# Fitting a minibinder to an HxlR-type helix-turn-helix protein

A lone phenylalanine sits among arginines at the binding site of this target, an HTH hxlR-type domain-containing protein. Valines and prolines add further nonpolar surface nearby. The binder is a 67-residue minibinder. All structures and binding effects described here come from prediction, not from experiments at the bench.

Target sequence: MAPEQQHPEHDVFAAFCPSRNVFAELADKWSLLLLLSLHKLGEQRFSELQRSVVGVSRKMLTQTLRELERNGLVRRTVQPETPPRVIYGLLPLGHSLAERVAPVAEWVEDHSGSVLEARAEFDRTRCPSSGC

Starting binder: SLKKKKKAKYEKQLAELRQLRREVRAYLAQVGGKVSPAKVREIEDSFDDQEVLIMIAILEVEDAADD

The two are predicted to dock like this:
Amino acid sequence: MAPEQQHPEHDVFAAFCPSRNVFAELADKWSLLLLLSLHKLGEQRFSELQRSVVGVSRKMLTQTLRELERNGLVRRTVQPETPPRVIYGLLPLGHSLAERVAPVAEWVEDHSGSVLEARAEFDRTRCPSSGC
Amino acid sequence: SLKKKKKAKYEKQLAELRQLRREVRAYLAQVGGKVSPAKVREIEDSFDDQEVLIMIAILEVEDAADD
Repeated sequence: MAPEQQHPEHDVFAAFCPSRNVFAELADKWSLLLLLSLHKLGEQRFSELQRSVVGVSRKMLTQTLRELERNGLVRRTVQPETPPRVIYGLLPLGHSLAERVAPVAEWVEDHSGSVLEARAEFDRTRCPSSGC
Repeated sequence: SLKKKKKAKYEKQLAELRQLRREVRAYLAQVGGKVSPAKVREIEDSFDDQEVLIMIAILEVEDAADD
């Protein structure tokens, strides 16, 4: 491939590519679960998201939502009530990504049993007795 | 530094909000069923919203350039 014809910022396999950094940030498990929840259920209040994504801490949820907002995937709306309400929703780019992630999530749901069995077999052959 | 002072201010605000939340929870326990479960949930969600806004402010201070 001719290097002048490739723009490194558009190649997730190129070292120091901005697209590779974005790919890694968005492959975070909380990011993917939040995108799927917002895509499936629509706009949600902060506490609704925490209940939807079981196991996420409020600190982690806040950090992850801020990253998604920074990346143009999520909109945060602060309603001007007293006290205020904080609502999160997907932007069109966020919906586009969630549509691509949903088939991957379905694959995991369909094949997690096989993956876990392979993991167990690997662990058995690496340490065939409990005292390894 | 100004960054440290801003962060400490927000952390104090968060601590004060959490103390108020504990006091409100004590009141709700005292009055029992006089406040509907839906209203209790709204009060809790409102505290969550207020806490998240302060937590975002802390993160913004942490990310800001030091003056």

The binder meets the target mainly through its second helix. Its Val52 rests against the target's Phe46, Thr62 and Val86, and its Leu53 against Val78, Pro84 and Val86. Around them, acidic binder residues pair with the target's Arg45, Arg51, Arg58, Arg66 and Arg85. Substitutions always refer to the binder, and each design is built on and compared with the working design, the best so far.

## 1. S46Q/I56T

With S46Q/I56T, the binder is predicted to bind much as before. Its Gln46 settles against the target's Pro83, which serine only grazes. The smaller Thr56, however, all but gives up isoleucine's contact with the target's Arg76. Gain and loss may cancel, and the starting binder remains the working design.

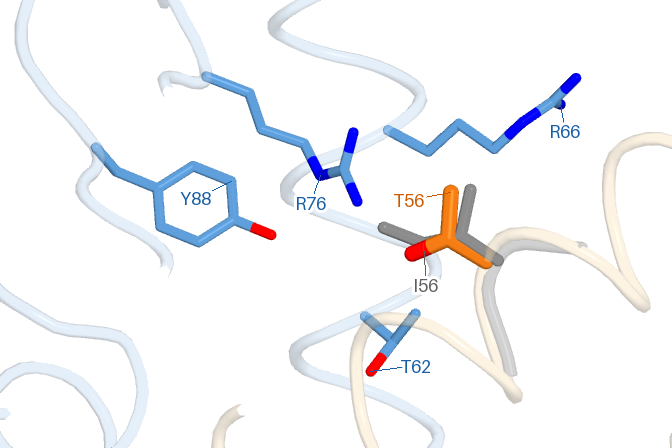
I56T beside the target's Thr62, Arg66, Arg76 and Tyr88, with the old side chain gray, the new one orange and target residues blue. In every panel, a dashed line is a polar contact in that particular model; the text counts only contacts that most of the models share.

## 2. D45Y/S46E/V52T

Carrying D45Y/S46E/V52T, the modelled complex appears far less stable than the working design's. No reliable pose emerges, so only the old contacts offer clues. The binder's Asp45 forms a hydrogen bond with the target's Ser47 and a salt bridge with Arg51, and tyrosine removes its charge. Thr52 would also put a hydroxyl into a largely nonpolar contact. Either could be costly.

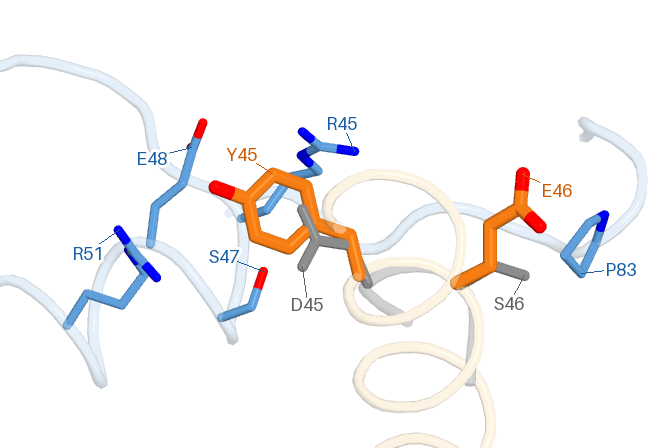
D45Y and S46E near the target's Arg45, Ser47, Arg51 and Pro83.

## 3. R18K/L53R/E60L

With R18K/L53R/E60L introduced, predicted affinity falls sharply, and the binder's placement becomes uncertain. Lys18 keeps its positive charge, and the replaced Glu60 only brushes the target's Arg66. The likeliest culprit is L53R, which would set a charge against the target's nonpolar Val78, Pro84 and Val86.

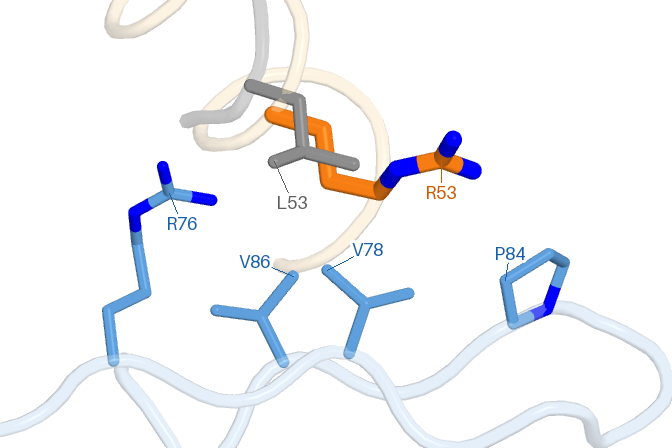
L53R with the target's Arg76, Val78, Pro84 and Val86.

## 4. Q19A/E42K/V52A

With Q19A/E42K/V52A, computed binding comes out much weaker, without a dependable pose. The binder's Gln19 has no lasting target contact to lose. E42K reverses a charge that pairs with the target's Arg45 and Arg85, while V52A shrinks the side chain facing the target's Phe46. Repulsion and poorer packing may both contribute.

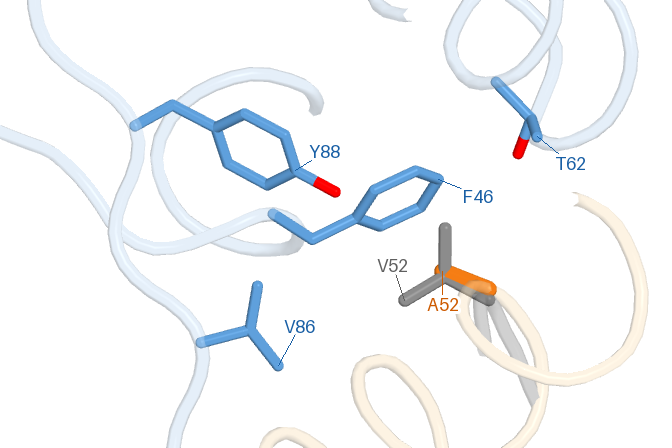
V52A amid the target's Phe46, Thr62, Val86 and Tyr88.

## 5. E42K/V52A/M55L

Swap in E42K/V52A/M55L and the binder ends up far weaker in the model, again with no trustworthy placement. E42K and V52A recur from design 4, which casts suspicion on that pair without separating them. Any effect of replacing the binder's Met55, which lies on the target's Thr62, is hidden.

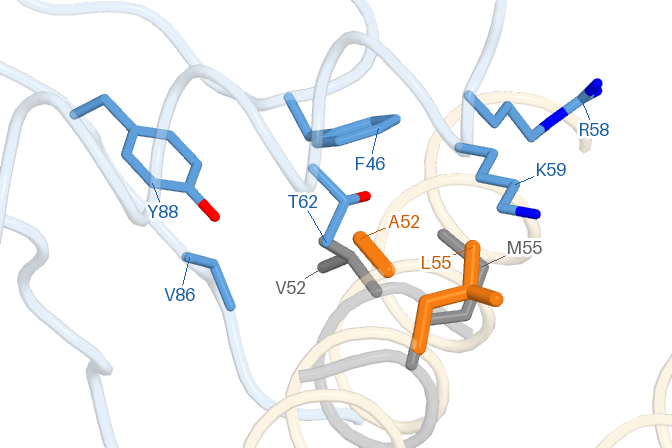
V52A and M55L near the target's Phe46, Lys59, Thr62 and Val86.

## 6. E44D/L59F

With E44D/L59F, the binder is expected to hold the target about as well as before. Binder position 44 makes no steady contact either way. The Phe59 ring keeps leucine's contacts with the target's Gln63 and Arg66 and extends to Lys59 and Thr62. Meanwhile, the binder's Asp49 loses its hydrogen bond to the target's Val86 backbone, perhaps offsetting the broader packing.

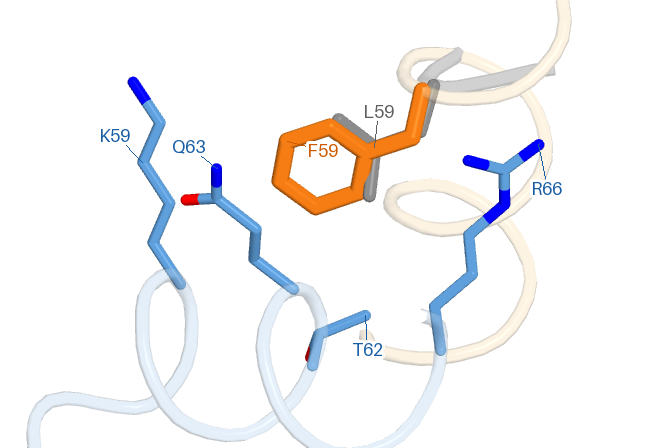
L59F against the target's Lys59, Thr62, Gln63 and Arg66.

## 7. D49E/L53I/D63E

Carrying D49E/L53I/D63E, the predicted complex appears less stable. The binder's longer Glu49 still pairs with the target's Arg45 and gains a hydrogen bond to Ser47, but leaves Arg85 and the Val86 backbone. Ile53 no longer reaches the target's Val78. Glu63 preserves the salt bridge to the target's Arg66, and the binder's Glu60 now joins it. Even conservative substitutions seem to loosen the fit along the target's strands.

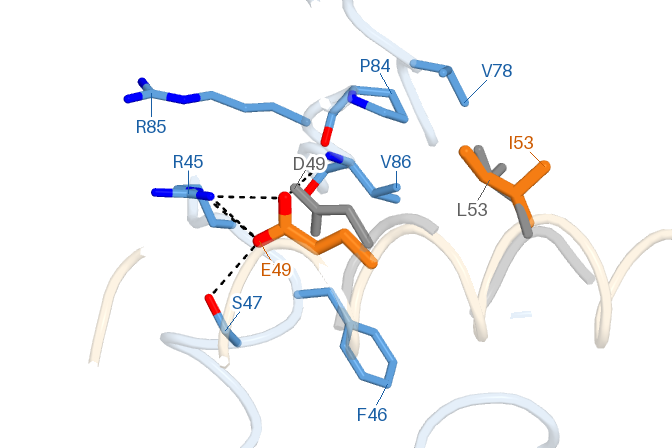
D49E and L53I near the target's Arg45, Ser47, Val78, Pro84, Arg85 and Val86.

## 8. R41Y/E42L/V52L

With R41Y/E42L/V52L introduced, modelled affinity drops steeply, and no convincing pose is found. The binder's Arg41 has little contact to lose. Leu42 cannot form glutamate's salt bridges, and Leu52 may be too bulky for the space between the target's Phe46, Thr62 and Val86.

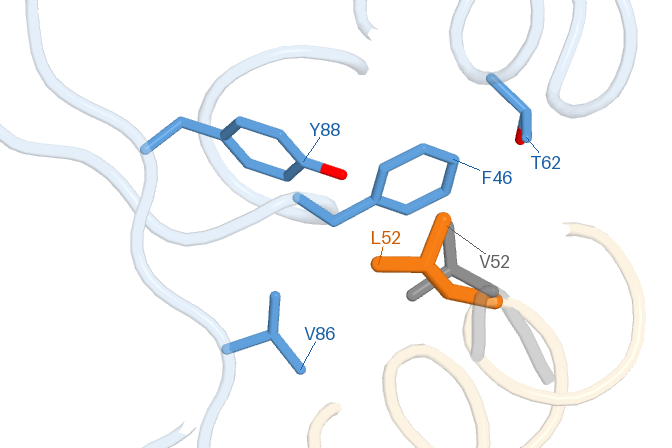
V52L amid the target's Phe46, Thr62, Val86 and Tyr88.

## 9. S46Q/L59F

With S46Q/L59F, predicted binding comes out about equal to the working design's, so neither substitution is kept. The binder's Gln46 again meets the target's Pro83, and its Phe59 spreads across the target helix from Lys59 to Arg66. As in design 6, its Asp49 loses the hydrogen bond to the target's Val86. More contact does not automatically bring a gain.

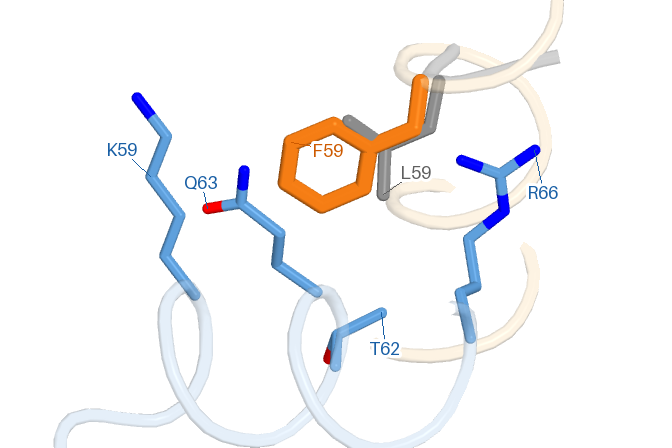
L59F beside the target's Lys59, Thr62, Gln63 and Arg66.

## 10. R18N/S46Y/V52A

Swap in R18N/S46Y/V52A and the binder ends up weaker by prediction, with its position unresolved. R18N removes a positive charge near the target's Arg58, which should ease repulsion. Against that, Tyr46 adds bulk near the target's Pro83, and Ala52 probably underfills valine's space. V52A now accompanies a decline without E42K, though still not in isolation.

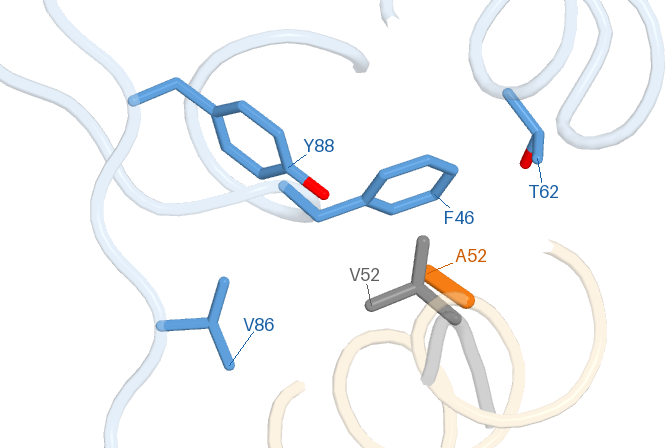
V52A facing the target's Phe46, Thr62, Val86 and Tyr88.

## 11. M55L/L59F/E60D

With M55L/L59F/E60D, the binder is predicted to bind more avidly, and this becomes the working design. Leu55 retains methionine's contact with the target's Thr62. Phe59 packs broadly as before, and its backbone now accepts a hydrogen bond from the target's Arg66. Asp60 forms a salt bridge with that same arginine, which glutamate only skims.

Elsewhere, the binder's Asp48 gains contact with the target's Phe46, while its Asp49 loses the bond to Val86. L59F brings no gain in designs 6 and 9, so the benefit probably depends on its companions here, perhaps through a closer hold on the target's Arg66.

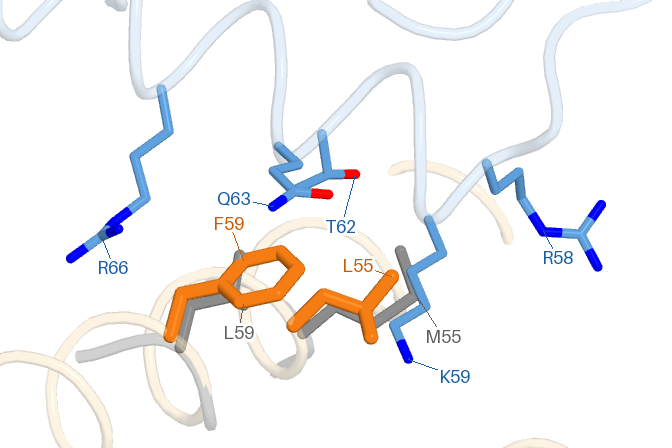
L59F and M55L along the target's Arg58, Lys59, Thr62, Gln63 and Arg66.

## 12. L20K/S46Q

Carrying L20K/S46Q, the computed complex appears more stable still, and both substitutions join the working design. Binder position 20 has no persistent target contact as leucine or lysine. Gln46 leans on the target's Pro83, and the binder's Asp49 regains its hydrogen bond to the target's Val86 backbone. That may explain the gain, but S46Q appears in the neutral designs 1 and 9, and an indirect effect of L20K cannot be excluded.

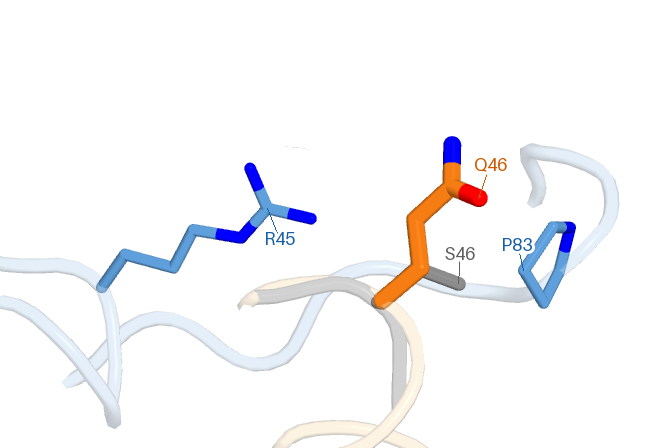
S46Q near the target's Arg45 and Pro83.

## 13. R21M/V52L/I56L

With R21M/V52L/I56L introduced, expected affinity falls a long way, and the model cannot place the binder reliably. Met21 removes a positive charge near the target's Arg58, an unlikely source of harm. Leu52 may crowd its site, as suspected in design 8, and Leu56 reshapes a side chain that rests on the target's Thr62 and Arg76.

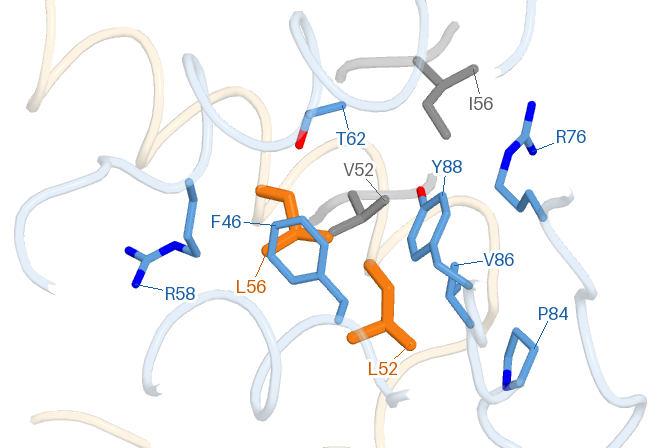
I56L and V52L laid onto the working design's pose, near the target's Phe46, Thr62, Arg76 and Val86.

## 14. D45Y/Q46I/D60Y

With D45Y/Q46I/D60Y, predicted binding comes out far weaker, with no settled pose. The tyrosines remove the binder's charge pairing at separate spots: Asp45 with the target's Arg45 and Arg51, and Asp60 with Arg66. Ile46 also alters the contact with the target's Pro83. The lost charges are a plausible cause, echoing D45Y in design 2.

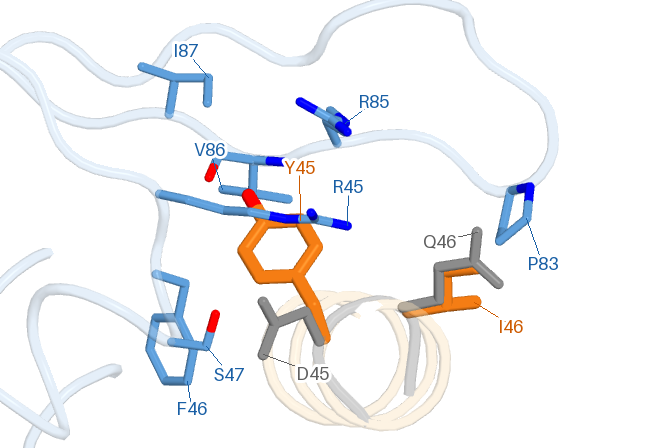
D45Y and Q46I laid onto the working design's pose, near the target's Arg45, Ser47, Pro83 and Arg85.

## 15. E42D/F59N

Swap in E42D/F59N and the modelled binder ends up much weaker, its placement in doubt. Asp42 keeps the negative charge but may fall short of the target's Arg45. Small, polar Asn59 is unlikely to cover the target helix as phenylalanine does. Their contributions cannot be separated.

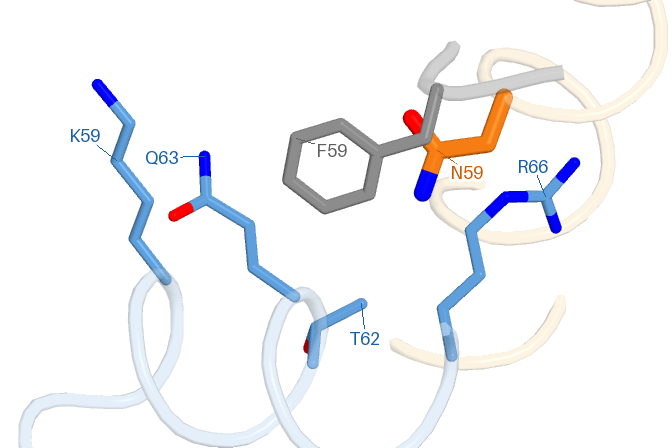
F59N opposite the target's Lys59, Thr62, Gln63 and Arg66.

## 16. D48L/E51A

With D48L/E51A, the binder is predicted to bind far less avidly. In the working design, its Asp48 and Glu51 both form salt bridges with the target's Arg58. Leu48 touches that arginine but cannot balance its charge, and Ala51 hardly reaches it. The binder's Arg18 now sits near it too, and its Phe59 loses the backbone hydrogen bond to the target's Arg66. Nonpolar contact seems a poor replacement for charge pairing here.

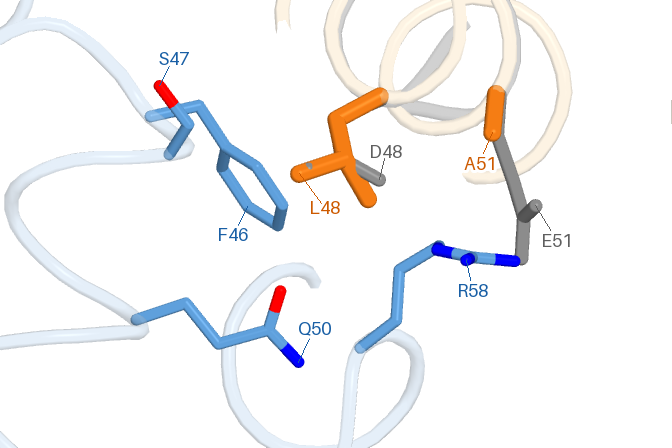
D48L and E51A near the target's Phe46, Ser47, Gln50 and Arg58.

## What the predictions favor

The best binder is design 12, which carries L20K/S46Q/M55L/L59F/E60D. Its interface is modelled with confidence, and its predicted binding is far stronger than the starting binder's.

Final binder: SLKKKKKAKYEKQLAELRQKRREVRAYLAQVGGKVSPAKVREIEDQFDDQEVLILIAIFDVEDAADD

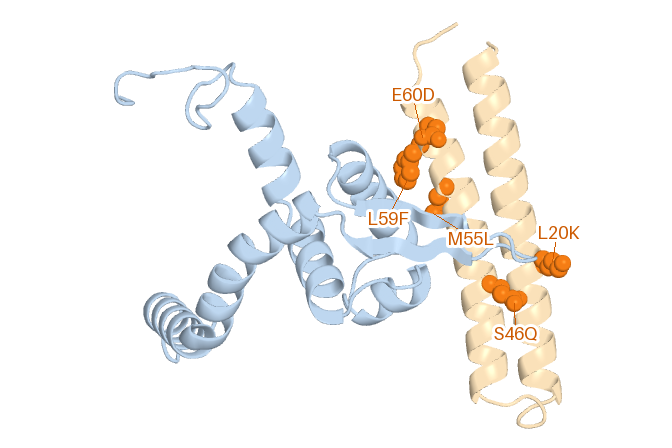
The final complex, with the target pale blue, the binder pale orange and side chains that differ from the start as orange spheres.

The predictions favor a helix with a closely fitted nonpolar center and acidic flanks, although every design combines substitutions, so individual preferences are inferred. The binder's Val52 suits the space between the target's Phe46, Thr62 and Val86, and its Leu53 suits the patch around Val78 and Pro84. The binder's Leu55, Ile56 and Phe59 extend the packing around the target's Thr62, while its Gln46 reaches Pro83.

The target's arginines call for carboxylates. The binder's Glu42, Asp45 and Asp49 meet Arg45, with Asp45 also reaching Arg51 and Asp49 bonding to the Val86 backbone. Its Asp48 and Glu51 meet Arg58, and its Asp60 and Asp63 meet Arg66.

The models argue against removing or reversing these charges, and suggest caution even in exchanging aspartate and glutamate at binder positions 42 and 49. They also disfavor a charge at binder position 53, a small polar residue at 59, and anything smaller, larger or more polar than valine at 52.